The target is an EthD family reductase from bacteria, and the binder is a nanobody of 121 residues. Both chains are numbered sequentially from their first residue, so the nanobody numbers do not follow an antibody scheme.

Target sequence: MIKVSVFYPNEEGKTFDMAYYLDKHVPLVSKTLGAALKDSSYEKGLAATEPDTPAPYVAIASLYFESMEEFGKAFEQAAPTLMADLPNFTDIEPVGQISEVMG

Starting nanobody: QVQLVESGGGLVQAGGSLRLSCAASGFTLRSAIVWWYRQAPGKEREWVAAIIVNSDSTWYADSVKGRFTISRDNAKNTVYLQMNSLKPEDTAVYYCNVFNFPSLANYYSYWGQGTQVTVSA

The structures and the binding outcomes here all come from a structure prediction model; nothing was measured in a laboratory.

In the modelled complex, the starting nanobody sits over a mostly greasy patch of the target, made of helix residues such as M68, F71, F75, A79 and M83, with strand residues V6 and I98 alongside. Acidic E69, E76 and E93 lie among them. From the binder, CDR3 does most of the work: F99, F101, L104 and Y107 all rest against F75, while S103 and S109 hydrogen-bond to E93 and E76. I33 and W35 in CDR1, I52 and W59 in CDR2, and framework residues W47 and W111 complete the contact.

This design is the first template. Each trial changes the current template, and a mutation is carried forward only if it comes out ahead. Try to guess each answer before reading it.

Problem: Trial 1 makes the mutation A32->S in CDR1, adding a small hydroxyl. Does it matter?

Solution: A32->S is expected to be a weaker binder, so the template stays as it is. Neither the old alanine nor the new serine holds a steady contact with the target. The one gain is elsewhere, where binder L104 now touches target P94. The contacts don't explain this result.

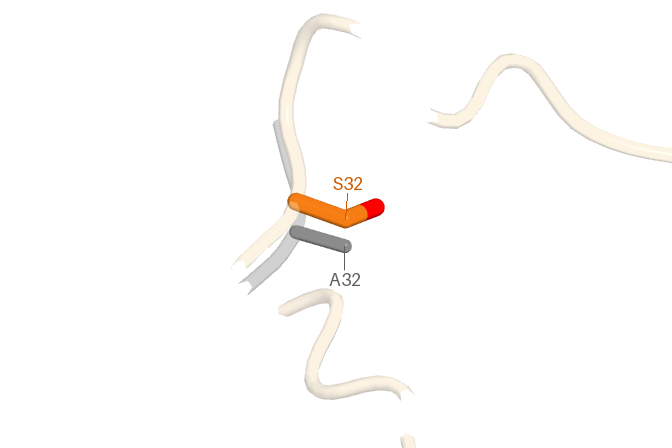
Close-up of A32->S, with the old side chain in gray and the new one in orange; the target is colored blue, but none of its residues is close enough to be drawn. Throughout, dashed lines are the polar contacts of just the one model drawn; the text follows the consensus of the predictions, so the two can differ.

Problem: Trial 2 makes the mutation S109->Y, putting a large aromatic side chain near the end of CDR3. How does it compare?

Solution: S109->Y comes out behind in the prediction, and the template is kept. S109 hydrogen-bonds to target E76; Y109 only lies against it. Binder R45 gains a salt bridge with E76, but F99 loses its contact with E76 and Y107 loses A79. Perhaps the bulkier side chain disturbs its neighbors in CDR3.

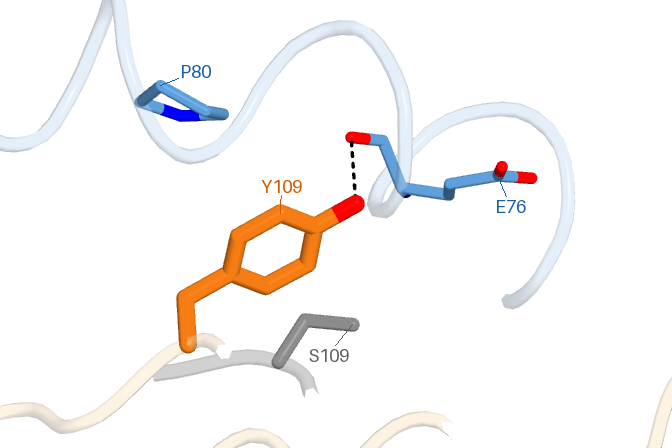
Close-up of S109->Y beside target residues E76 and P80.

Problem: Trial 3 makes the mutation A105->Q in CDR3, swapping a small nonpolar side chain for a longer polar one. Is that an improvement?

Solution: A105->Q is predicted to be a weaker binder, and the template doesn't change. A105 only grazes M83, L86, E93 and P94 on the target, and Q105 keeps no steady contact at all. A likely reason is that a longer, polar side chain fits poorly where a small one sat at the edge.

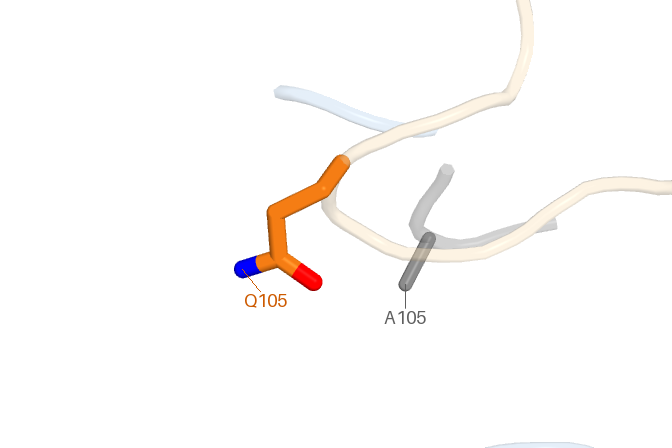
Close-up of A105->Q, with the old binder laid onto the new pose; no target residue is close enough to be drawn.

Problem: Trial 4 makes the mutation F99->L in CDR3, so a greasy residue stays greasy but loses its ring. Is that enough?

Solution: F99->L is expected to be a weaker binder, leaving the template in place. F99 spreads over target F71, G72, F75 and E76, while L99 reaches only F75. The hydrogen bond from S109 to E76 also disappears, although L104 picks up P94 and G96. The smaller side chain probably covers too little of the helix.

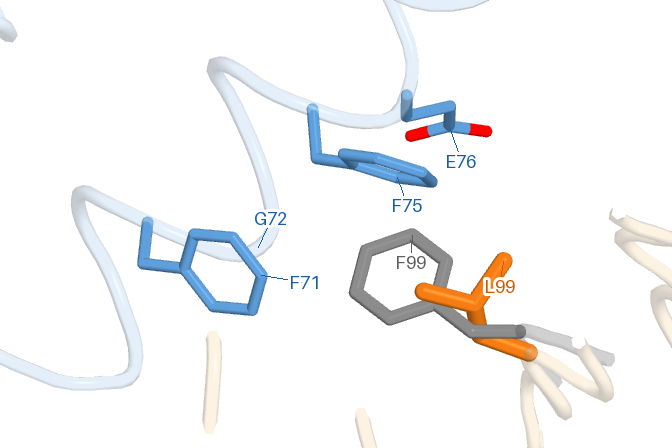
Close-up of F99->L beside target residues F71, G72, F75 and E76.

Problem: Trial 5 makes the mutation F101->Y in CDR3, which keeps the ring and adds a hydroxyl. What does the hydroxyl do?

Solution: F101->Y falls behind in the prediction, so the template stands. F101 rests against target F75 and I98; Y101 has no steady contact with either. Both target residues are nonpolar, so the added polar group may be unwelcome there.

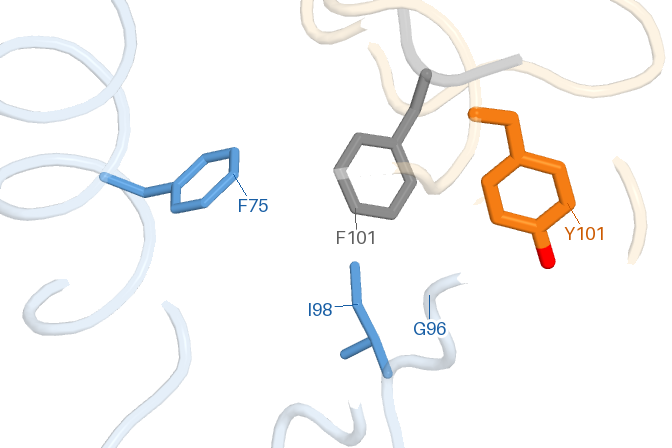
Close-up of F101->Y beside target residues F75, G96 and I98.

Problem: Trial 6 makes the mutation I33->W in CDR1, trading a medium-sized greasy side chain for a very large one. Is bigger better here?

Solution: I33->W is predicted to bind more weakly, and it is not carried forward. Both I33 and W33 lie against target I98, so the direct contact survives. Around it, W47 gains M68, and P102 gains P94 and V95, but F99 loses F71 and E76, and F101 loses I98. The tryptophan may simply be too large for its neighbors to keep their places.

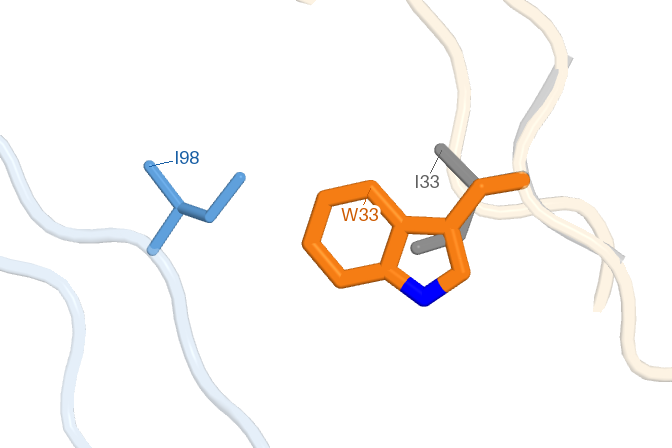
Close-up of I33->W beside target residue I98, with the old binder laid onto the new pose.

Problem: Trial 7 returns to the same position with I33->G, removing the side chain altogether. What happens now?

Solution: I33->G is expected to be a far weaker binder, and the template remains. The contact with target I98 is gone. F99 again loses F71 and E76, and S109 loses its hydrogen bond to E76. With no side chain to fill the space, the greasy contact at this position has nothing to replace it.

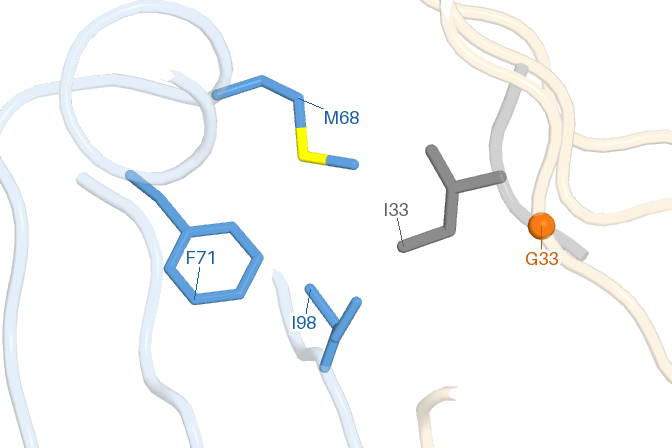
Close-up of I33->G beside target residues M68, F71 and I98.

Problem: Trial 8 makes the mutation Y107->K in CDR3, replacing an aromatic ring with a flexible, positively charged side chain. Can it hold on?

Solution: Y107->K comes out behind in the prediction, with the template unchanged. Y107 lies against target F75, A79 and M83, and K107 has no steady contact. The neighboring Y108 takes up A79, P80 and M83, but this doesn't make up the difference. A charged side chain is a poor match for those nonpolar residues.

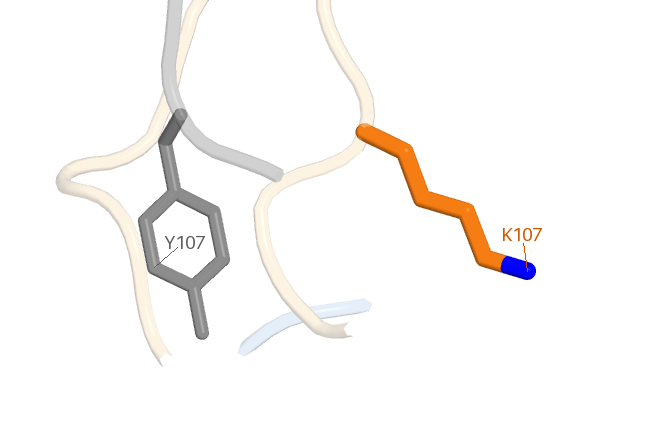
Close-up of Y107->K, with the old binder laid onto the new pose; no target residue is close enough to be drawn.

Problem: Trial 9 makes the mutation S109->R, placing a positive charge where the target offers acidic E76. Do opposites attract?

Solution: S109->R is expected to be a much weaker binder, so the template is kept. S109 hydrogen-bonds to E76, but with R109 the model cannot settle on a placement it trusts, and no new contacts can be read. As with tyrosine in trial 2, the replacement is much larger than serine, and size may be the problem.

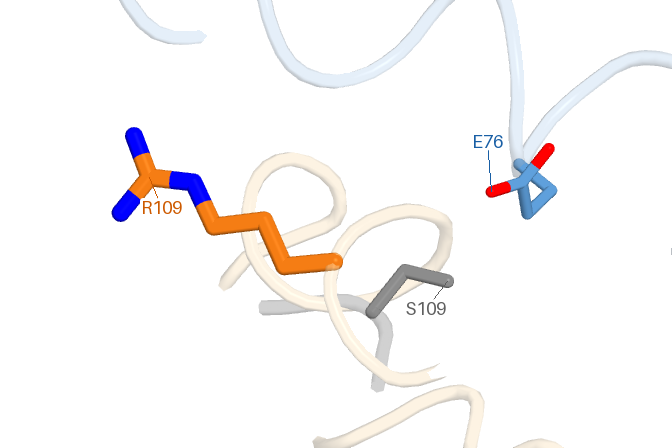
Close-up of S109->R beside target residue E76, with the variant laid onto the earlier design's pose.

Problem: Trial 10 makes the mutation L104->Y in CDR3, exchanging a compact greasy side chain for a larger ring with a hydroxyl. Which is preferred?

Solution: L104->Y comes out about level with the template, which therefore stays. L104 rests against target V6, F75 and M83, whereas Y104 only brushes M83. Y107 adds a contact with P80. The contacts alone would suggest a loss, so they don't fully account for the tie.

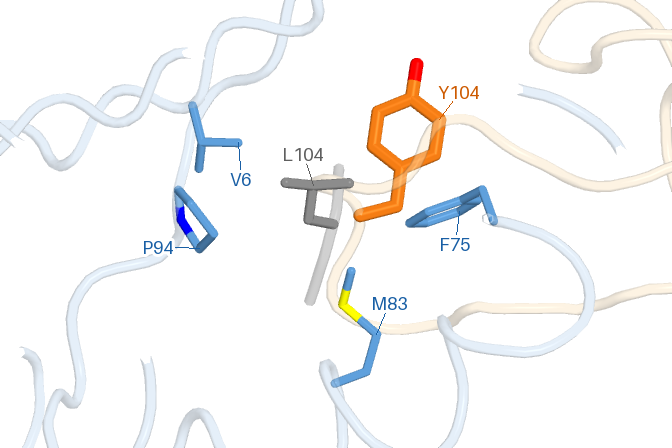
Close-up of L104->Y beside target residues V6, F75, M83 and P94.

Problem: Trial 11 makes the mutation Y107->L, which is greasy like the target's helix but has no ring. Does it do the job?

Solution: Y107->L is predicted to be a weaker binder, and the template holds. L107 touches the same three target residues as Y107, namely F75, A79 and M83, and L104 even gains P94. The contact list therefore doesn't show the cause, though the missing aromatic ring is one possibility.

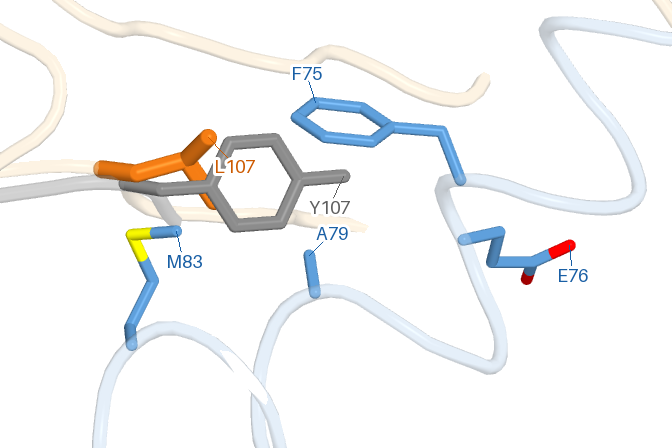
Close-up of Y107->L beside target residues F75, E76, A79 and M83.

Problem: Trial 12 makes the mutation L104->M, a swap between two flexible, greasy side chains. Is there anything to gain?

Solution: L104->M shows no real difference in the prediction, so the template is not replaced. The contacts do move: L104 touches V6, F75 and M83, while M104 lies against target L86 and its backbone hydrogen-bonds to E93. New contacts seem to offset the lost ones.

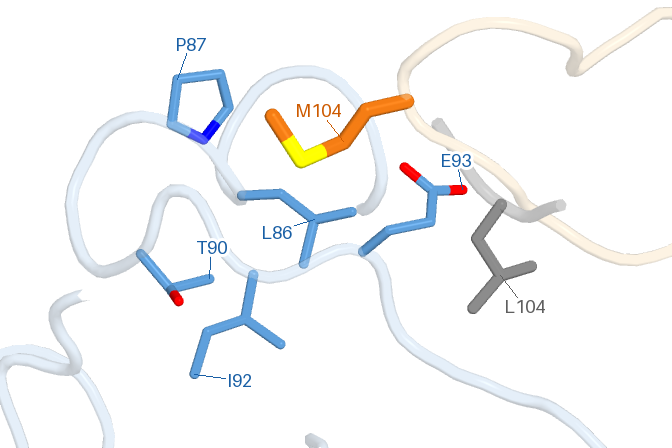
Close-up of L104->M beside target residues L86, P87, T90, I92 and E93, with the old binder laid onto the new pose.

Problem: Trial 13 makes the mutation I52->Y in CDR2, introducing a large ring. Is there room?

Solution: I52->Y is expected to bind far more weakly, and the template is retained. I52 rests against target M68; for Y52 the model finds no placement it can stand behind. The bulk of tyrosine may be more than this position can take.

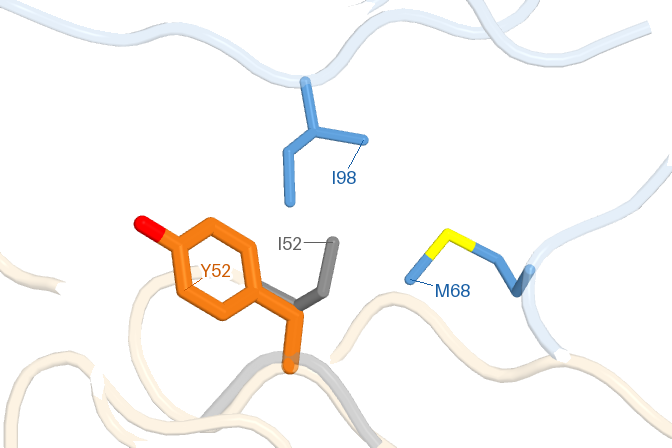
Close-up of I52->Y beside target residues M68 and I98.

Problem: Trial 14 makes the mutation W35->Y in CDR1, giving up some size for a hydroxyl. Is it a fair trade?

Solution: W35->Y comes out ahead in the prediction and becomes part of the template. W35 lies against target M68, F71 and G72. Y35 keeps M68 and G72, gives up F71, and hydrogen-bonds to the backbone of M68 and G72. There is a cost, since F99 and S109 both lose their contacts with E76. The new polar contacts probably outweigh it.

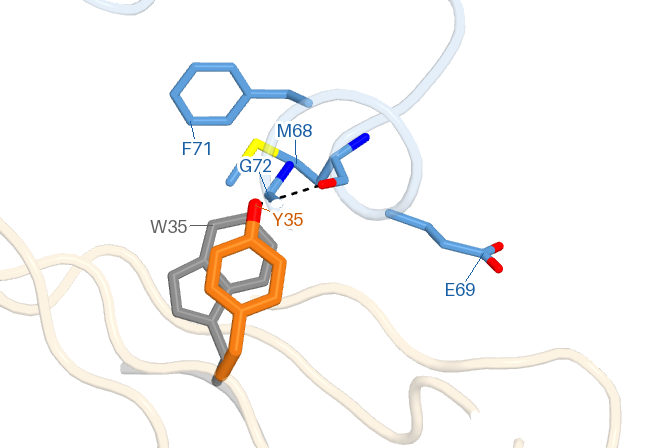
Close-up of W35->Y beside target residues M68, E69, F71 and G72.

Problem: Trial 15, on the template carrying Y35, makes the mutation Y107->F. This keeps the ring and removes the hydroxyl. What changes?

Solution: Y107->F is expected to be a stronger binder, so F107 joins Y35 in the template. F107 keeps target F75, A79 and M83 and adds E76. F99 and S109 regain their contacts with E76, and I33 reaches M68, while F101 loses I98 and L104 loses L86. A purely nonpolar ring appears to suit this largely greasy stretch of helix.

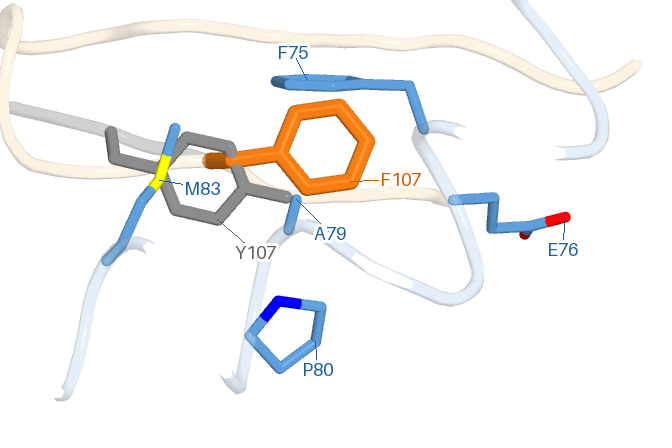
Close-up of Y107->F beside target residues F75, E76, A79, P80 and M83.

Problem: Trial 16 makes the mutation I52->T in CDR2, this time a smaller and more polar side chain. Does it fare better than the tyrosine did?

Solution: I52->T is predicted to be a far weaker binder, and the template doesn't move. I52 lies against target M68, which T52 only skims, and F99 loses F75. Threonine offers less greasy surface to a greasy partner.

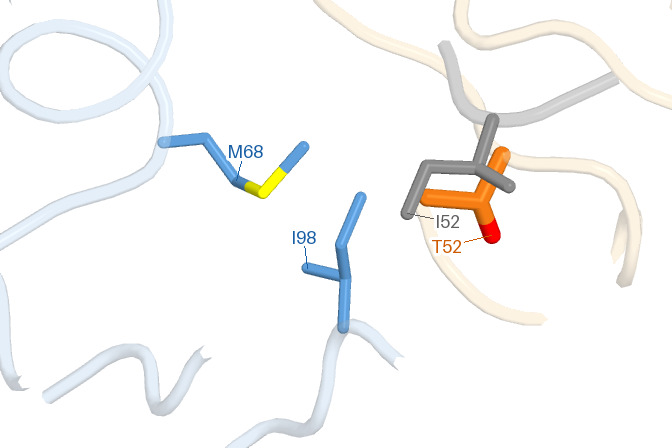
Close-up of I52->T beside target residues M68 and I98.

Problem: Trial 17 makes the mutation Y35->M, replacing the tyrosine with a flexible, nonpolar side chain. Is the hydroxyl needed?

Solution: Y35->M falls far behind in the prediction, so Y35 remains. M35 still touches target M68 and G72, but the hydrogen bonds to their backbone are gone. F101 regains I98, while F107 and S109 lose E76. Because the direct packing survives, the lost hydrogen bonds are a likely part of the reason.

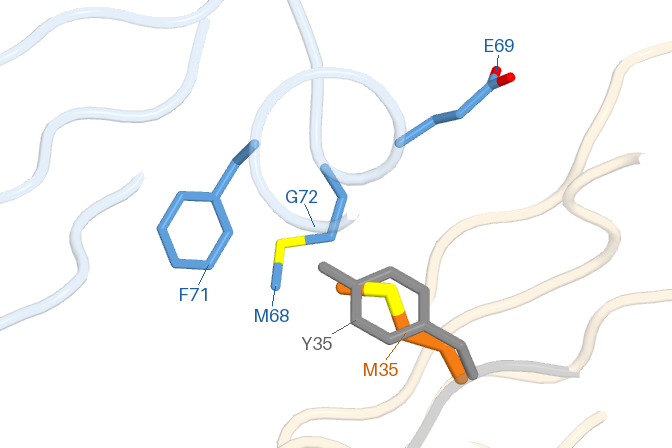
Close-up of Y35->M beside target residues M68, E69, F71 and G72.

Problem: Trial 18 makes the mutation L104->F in CDR3, a larger side chain that is aromatic and fully nonpolar. Does this position respond now?

Solution: L104->F comes out ahead in the prediction and enters the template beside Y35 and F107. In this template L104 touches target P94 and V95. F104 reaches V4, V6, F75, P94 and G96, and A105 gains P94. The larger greasy surface probably fills this mostly nonpolar pocket better.

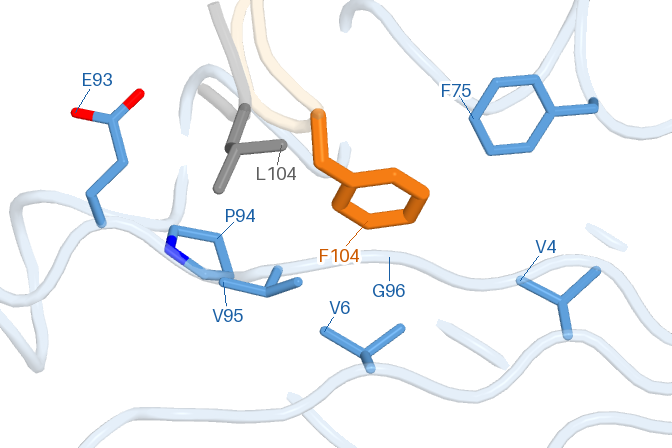
Close-up of L104->F beside target residues V4, V6, F75, E93, P94, V95 and G96.

Problem: Trial 19 makes the mutation F104->D, putting a small negative charge in the same place. What is the effect?

Solution: F104->D is expected to be a weaker binder, and F104 stays. D104 has no steady contact with the target. F101 gains V4 and I98, and P102 gains F75, but S103 loses its hydrogen bond to E93, A105 loses P94 and F107 loses E76. A charged side chain suits these nonpolar surroundings badly.

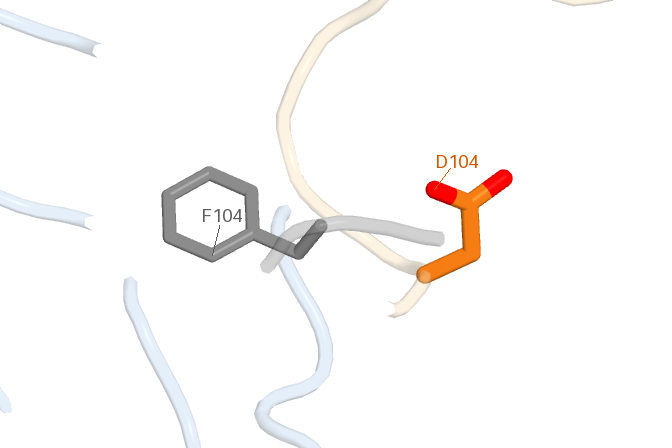
Close-up of F104->D, with the old binder laid onto the new pose; no target residue is close enough to be drawn.

The overall best is therefore the template from trial 18, which carries W35->Y + Y107->F + L104->F. It is predicted to be a far stronger binder than the starting design, and its modelled interface is confident.

Final nanobody: QVQLVESGGGLVQAGGSLRLSCAASGFTLRSAIVYWYRQAPGKEREWVAAIIVNSDSTWYADSVKGRFTISRDNAKNTVYLQMNSLKPEDTAVYYCNVFNFPSFANFYSYWGQGTQVTVSA

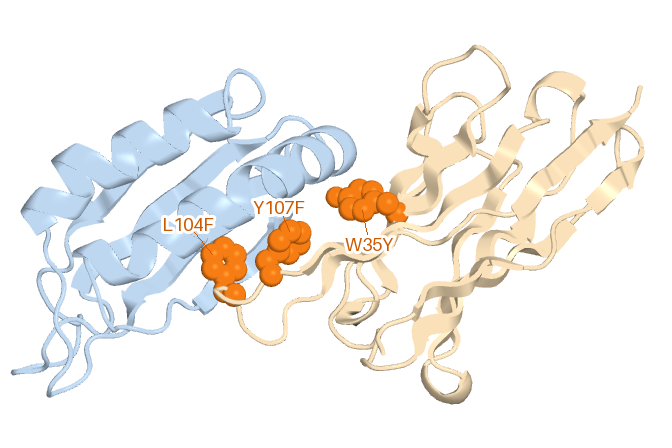
The whole final complex, with the target in pale blue, the binder in pale orange, and the side chains that differ from the start shown as orange spheres.

What does this target want from a binder? The predictions favor large, nonpolar aromatic side chains in CDR3 against the greasy patch around F75. Phenylalanine is the best choice tried at 99, 104 and 107. Leucine falls behind at 99 and 107, and charge falls behind at 107 and 104. At 101, phenylalanine is preferred to tyrosine. Position 104 is more tolerant, with leucine, methionine and tyrosine about equal in the original template.

In CDR1, position 35 favors a tyrosine that can both pack and hydrogen-bond to the backbone of M68 and G72. Isoleucine is the best residue tried at 33 and at 52, where larger and smaller replacements alike lose ground. Near E76, a small serine at 109 is favored over tyrosine or arginine, even though arginine carries the opposite charge. Small alanines are also preferred at 32 and 105, though the contacts give no reason at 32.

W47, W59, S103 and W111 also touch the target, but they were never varied, so their importance remains open. Some mutations were tried only in an earlier template and might behave differently in the final one.